Student: The target is a DUF4279 domain-containing protein from Vallitalea: MSTTVNAEFIIDGADFKPNIITNKLNIQPTEQYEKGDKVHNRNITRNSTCWTYSLGEEESIDINEQISKLIYILNDRNSILKWLNNKYNIDYLILVTIKVEDDIRPVMSIKAPVIKFLYDVGAELDIDMYDYS

The starting design is a 93-residue minibinder: QKVRSQEFDLALDELFARIAKLFKDDNIPVVLETIDFSSDDDDEFDIEKLARRYRIRFEKRLEANFPDDDEKASEAETEFERKLDALIEKFER

Modelled complex:
């Protein structure tokens, strides 16, 4: 198996309608749930609402490749994202999940266009790395 | 307000460290890096916003660590939610 990277753009808030996001961004999410939804195979319900677009796991030696793909998909939506954040009190996260194989760790230095996007829309960046070596 | 926010964030990090020990018993290491590029001129402490973000982080890590072990996932989630609720109550009074 090879080292993989999954980059996801996550929108979360206390209680909003994910279809608002889908319609305003004109992007279909890969996952969504609403406050009150039952968590599959568990005896709890969701405490908040979430809209996610995930690239899925890809073989990679540089996380900027995946993050740049997400930013490209969000192309021209920075103003809409800023508006949605203020209008609905929602927050943005880019989550990068790395599964390391054979001690091959990807490049993790964050490039300037990524930093600009995160700052412009007020997004956090999380990097979760799992070492299966 | 900043002191209370830092205390809550530290308590959340300690909770994650305890949860991570449960995951490590399955020989799956977890490394977390979080980088916040948001504006620094709004330091408002919002317990519900922080808790919401940590629930998302927990859920993603649960999926990564226990994709096919519903019993361990449920055990970890129950402990996390119980302790998170206690932390929220403590910091809200």

Where do they meet?

Tutor: The binder's strand 1 pairs with the target's strand from L125 to M129, and the following loop rests on target I115 and L118. Binder helix 2 crosses a sheet bearing I10, L93, L95 and several acidic residues, while helix 3 approaches the target's N41, R42 and I44. Structures and outcomes here all come from computational prediction, not from experiment.

Student: What does I35Y+L62A do? I35, in strand 1, pairs with and packs against target L125; L62, in helix 2, touches target R42.

Tutor: Predicted binding is essentially unchanged, so the starting design remains the parent sequence, the best so far. Y35 keeps both interactions, while A62 loses touch. Backbone pairing can plausibly accommodate either hydrophobic side chain at 35.

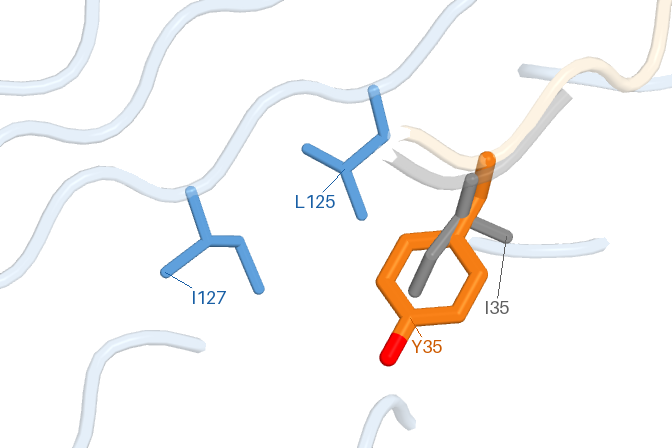
I35Y beside target L125 and I127, with the old side chain gray, the new one orange and target residues blue. Throughout, dashed lines are the polar contacts of just the one model drawn; the discussion ignores those that don't recur across predictions.

Student: And R52N+E77W? R52, in helix 2, forms salt bridges with target D12 and D91. E77, in helix 3, bridges to target R42 and touches I44.

Tutor: This variant outperforms in silico and becomes the parent sequence. N52 retains only contact with target S48, but W77 lies against V39, R42 and I44. Burying that broad ring may outweigh the lost salt bridges, though neither substitution is isolated.

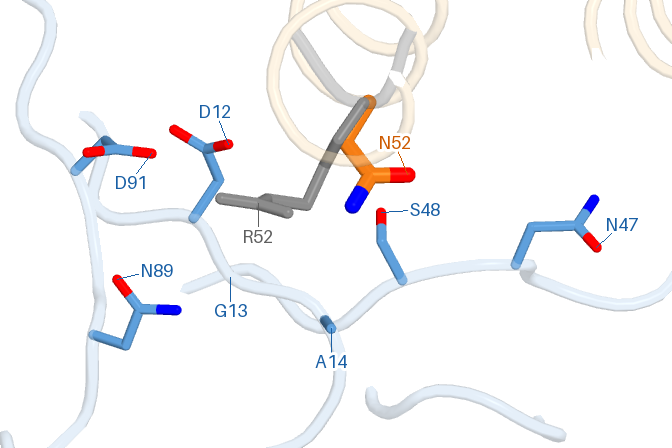
R52N with target D12, S48 and D91.

Student: What about L32D+R53K? L32, in strand 1, pairs with target I127 and touches M108. R53, in helix 2, bridges to target D12 and E124.

Tutor: It ranks far worse, with no reliable binding arrangement. Aspartate is a poor strand former and costly to bury, while lysine keeps the charge but lacks arginine's hydrogen-bonding reach. Either could contribute.

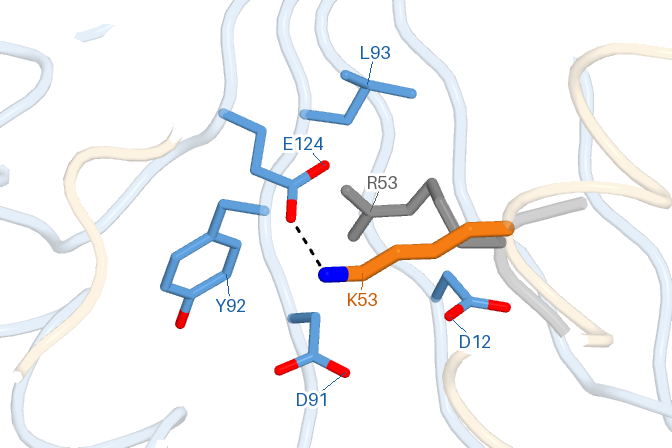
R53K with target D12, L93 and E124.

Student: How does V31P+E81Q fare? Strand residue V31 only grazes target I127 and D128, and E81, in helix 3, grazes target N47.

Tutor: It is a large predicted loss, and the binder cannot be placed confidently. Proline has no backbone NH to donate, so disrupted strand pairing is a reasonable suspicion.

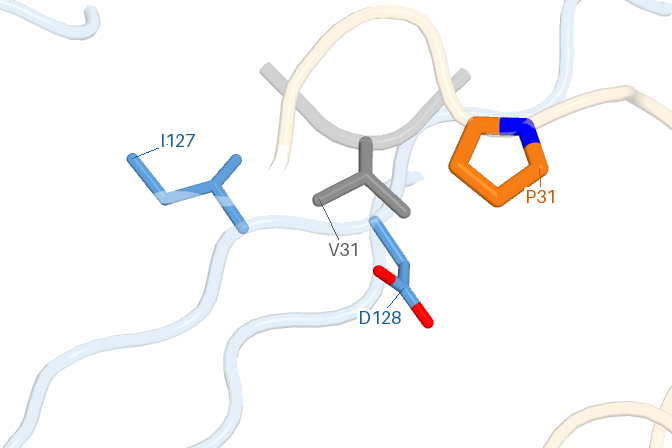
V31P, laid onto the earlier design's pose, with target I127 and D128.

Student: Take P29W+I56F. P29, in the loop before strand 1, touches target Y130; I56, in helix 2, sits on target I10 and D12.

Tutor: That ranks worse. W29 hardly reaches the target, and F56 keeps I10 but trades D12 for L93. The larger rings may fit these spots less well.

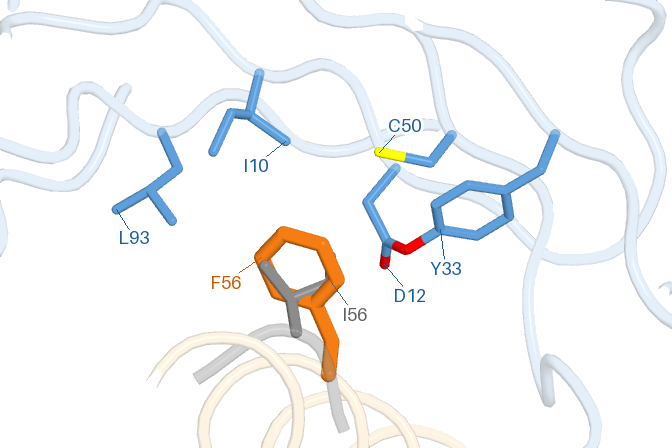
I56F with target I10, D12 and L93.

Student: And L32F+E81N, replacing the leucine against target M108 and I127 and the glutamate near N47?

Tutor: Predicted binding is sharply reduced, with no trustworthy pose. Hydrophobicity alone may be insufficient at 32, although changes at 81 also accompany two such collapses and cannot be cleared.

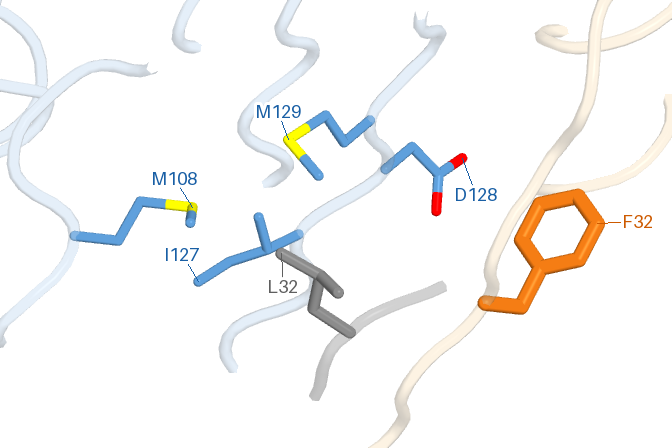
L32F, laid onto the earlier design's pose, with target M108 and I127.

Student: What of E33Y+N52R? Strand residue E33 pairs with target I127, and N52 touches target S48.

Tutor: It ranks about level, and the parent sequence stays. Y33 adds packing on I127, and R52 recovers its bridges to D12 and D91. Those additions do not explain the flat result.

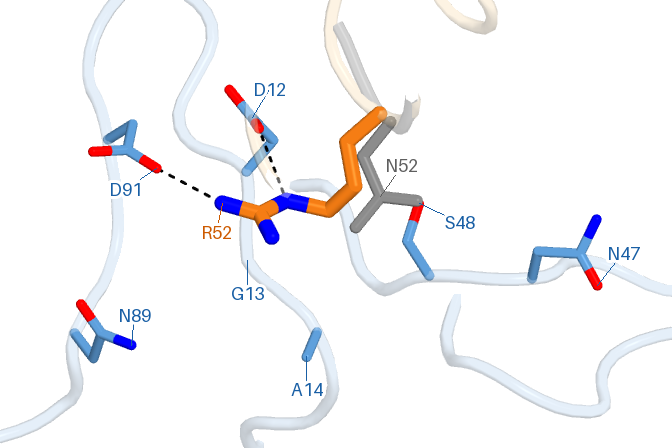
N52R with target D12, G13, S48 and D91.

Student: How about I35D+D36S? I35 lies along target L125, and loop residue D36 sits near the like charge of target E124.

Tutor: It underperforms in silico. The pose shifts, both positions disengage, and binder F37 leaves target I115 and L118. Losing the hydrophobic strand residue probably costs more than easing the repulsion saves.

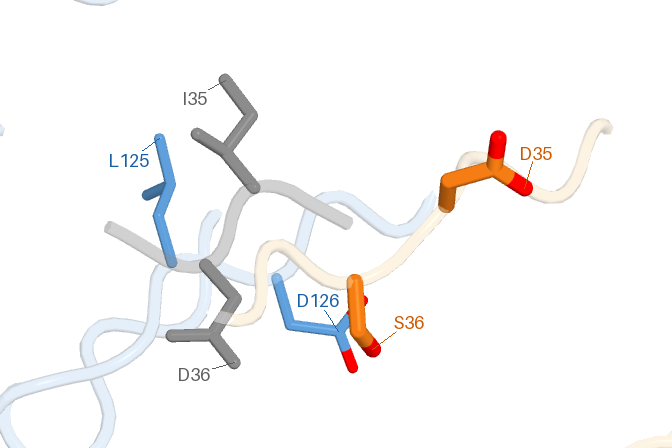
I35D+D36S with target L125 and D126, the old binder laid onto the new pose.

Student: And R61F+T78R? R61, in helix 2, bridges to target D128; T78, in helix 3, skims target I44.

Tutor: This is a large predicted gain and becomes the parent sequence. F61 packs against target Y130 and makes a backbone hydrogen bond to it, and binder P29 now pairs with target D131. R78 has no lasting contact here, so aromatic packing is the likelier, unproven, explanation.

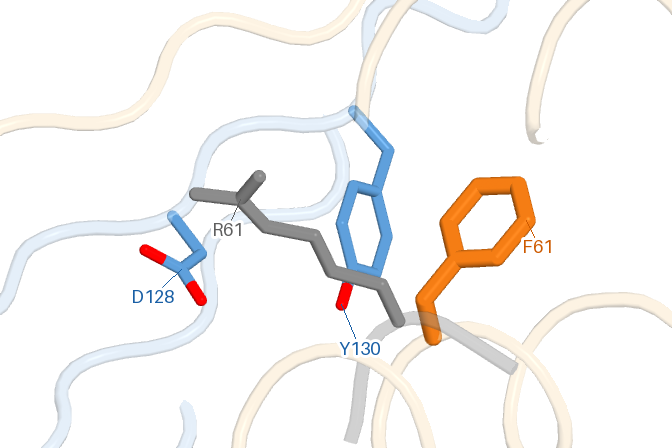
R61F with target D128 and Y130.

Student: What happens with R57Y+A73S? R57, in helix 2, bridges to target D126 and D128; A73, in helix 3, is just within reach of target R42.

Tutor: It is expected to be a weaker binder. Y57 hydrogen-bonds to D126 and S73 to R42, but the salt bridges go, as does P29's pairing. That acidic pair seems to prefer a positive partner.

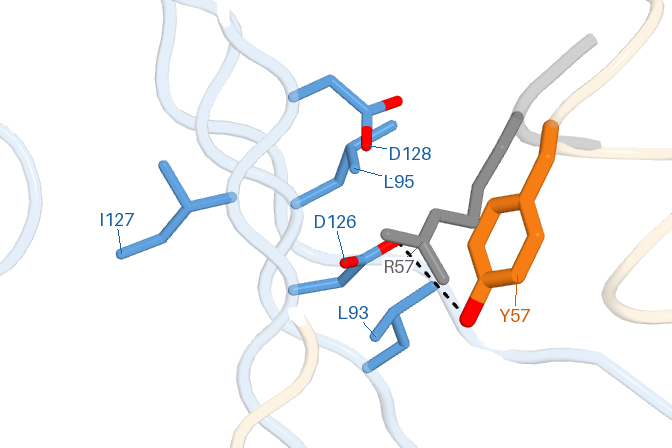
R57Y with target D126 and D128.

Student: And R55Q+I56T, in helix 2? R55 rests on target N47, I56 on target I10 and D12.

Tutor: It ranks much worse. Both replacements make only glancing contact. Together with the phenylalanine variant, this suggests that 56 needs isoleucine's size as well as its hydrophobicity, though both variants carry a second change.

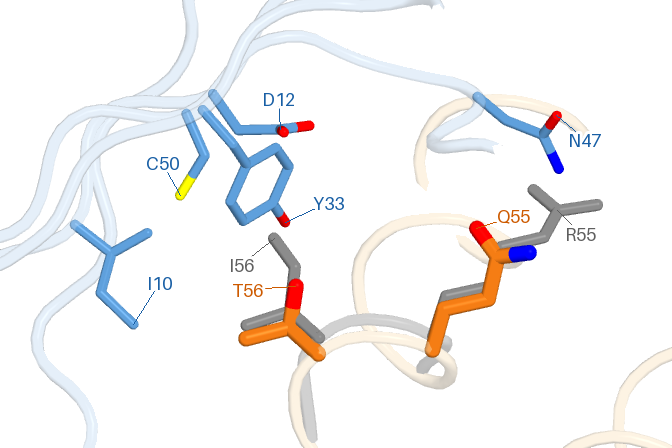
R55Q+I56T with target I10, D12, Y33 and N47.

Student: What about L32N+E33Q? L32 now packs on target D128, and E33 pairs with target I127.

Tutor: A predicted loss. Q33 keeps the pairing and N32 hydrogen-bonds to D128, but binder F61 and A64 lose interactions with target Y130. Leucine may help seat the strand and helix together.

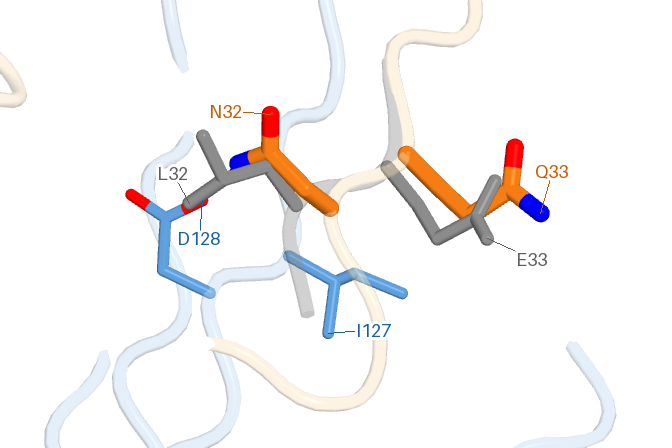
L32N+E33Q with target I127 and D128.

Student: How does F37W+N65Y do? Loop residue F37 sits on target I115, L118 and Y119; N65, in helix 2, hydrogen-bonds to target Y132.

Tutor: It underperforms badly in silico. W37 exchanges Y119 for L125, and Y65 loses the hydrogen bond, scarcely meeting Y132. Either larger ring could be a poor fit.

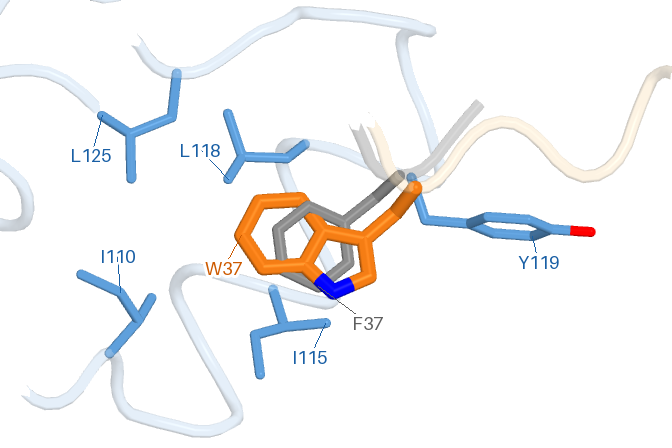
F37W with target I115, L118, Y119 and L125.

Student: And I35Y+N52R? I35 still lies along target L125, while N52 only brushes target N47 and S48.

Tutor: Predicted binding is improved, making this the parent sequence. Y35 packs on both L125 and I127, and R52 bridges to D12 and D91. Wider packing and complementary charge could both help. Each substitution appeared earlier in a neutral variant, so context seems to matter.

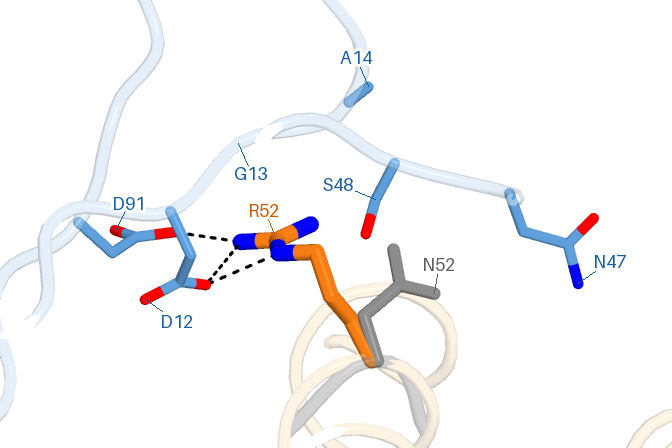
N52R with target D12, G13, S48 and D91.

Student: What does S39P+A64K do? Loop residue S39 has no stable contact; A64, in helix 2, lies against target Y130.

Tutor: It is expected to be a far weaker binder. P39 reaches target L118 and Y119, and K64 reaches target T97 and K99. The strand slips register, with binder E33 pairing to M129, which probably outweighs the added contacts.

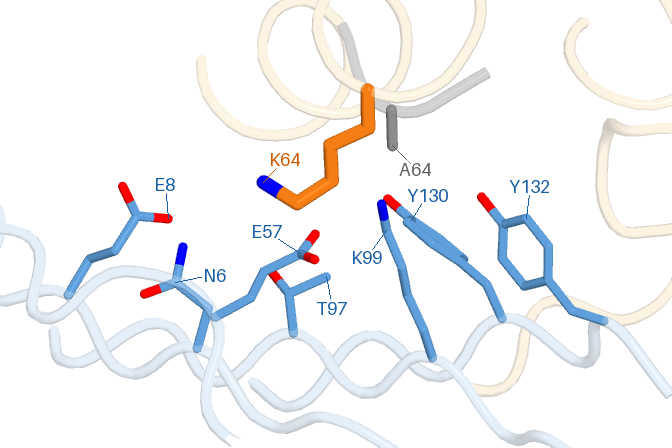
A64K with target T97, K99 and Y130.

Student: And V31K+A64K? V31 now pairs with and packs on target M129, and A64 touches Y130.

Tutor: Another large predicted loss. K31 loses the pairing, and K64 leaves Y130 to sit by T97 and K99. Crowding and like charge at 64 would fit both lysine variants, but losing strand-favoring valine may matter too.

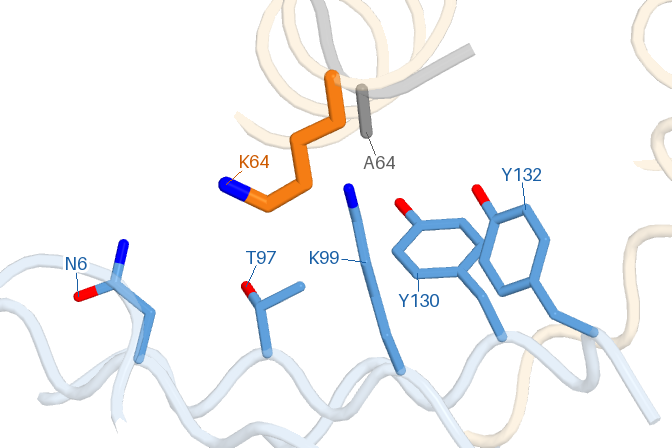
A64K with target T97, K99 and Y130.

Student: What about S39P+S74D? S39 is free of the target, and S74, in helix 3, touches target R42.

Tutor: It ranks far worse. D74 touches R42 without forming a salt bridge, P39 meets L118 and Y119, and binder V31 slides along to pair with target D131. Both S39P variants shift register, which points toward the proline.

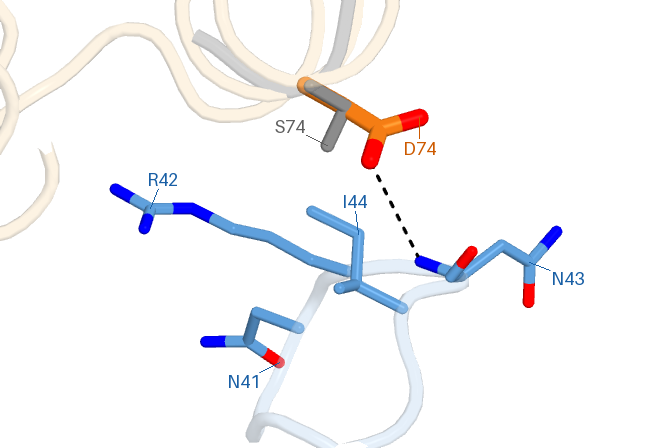
S74D with target N41, R42 and I44.

Student: Which design comes out best?

Tutor: The one carrying I35Y+R61F+E77W+T78R, with R52 restored. It ranks far better than the start and has a confidently predicted interface: QKVRSQEFDLALDELFARIAKLFKDDNIPVVLETYDFSSDDDDEFDIEKLARRYRIRFEKFLEANFPDDDEKASEAWREFERKLDALIEKFER

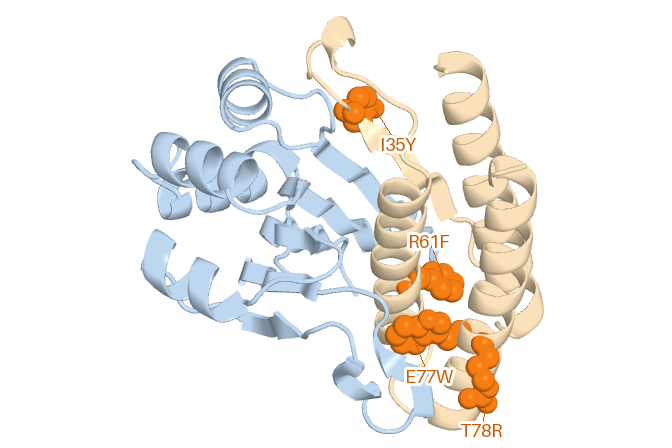
The final complex, target pale blue and binder pale orange, with side chains that differ from the start as orange spheres.

Student: So what does this target want?

Tutor: The predictions favor an in-register strand pairing with target L125 through D131, with valine at binder 31, leucine at 32 and a bulky hydrophobic residue at 35. They favor F37 on target I115 and L118, I56 on I10, F61 against Y130, and W77 over V39, R42 and I44. Arginines at binder 52, 53 and 57 suit the target's acidic residues, although 52 tolerates asparagine. Position 64 seems best kept small, with N65 beside target Y132.

They disfavor proline at 31 or 39, charged replacements at 31, 32 or 35, resizing 56, and extra bulk at 37, 64 or 65. Since substitutions come in pairs, each preference remains an inference.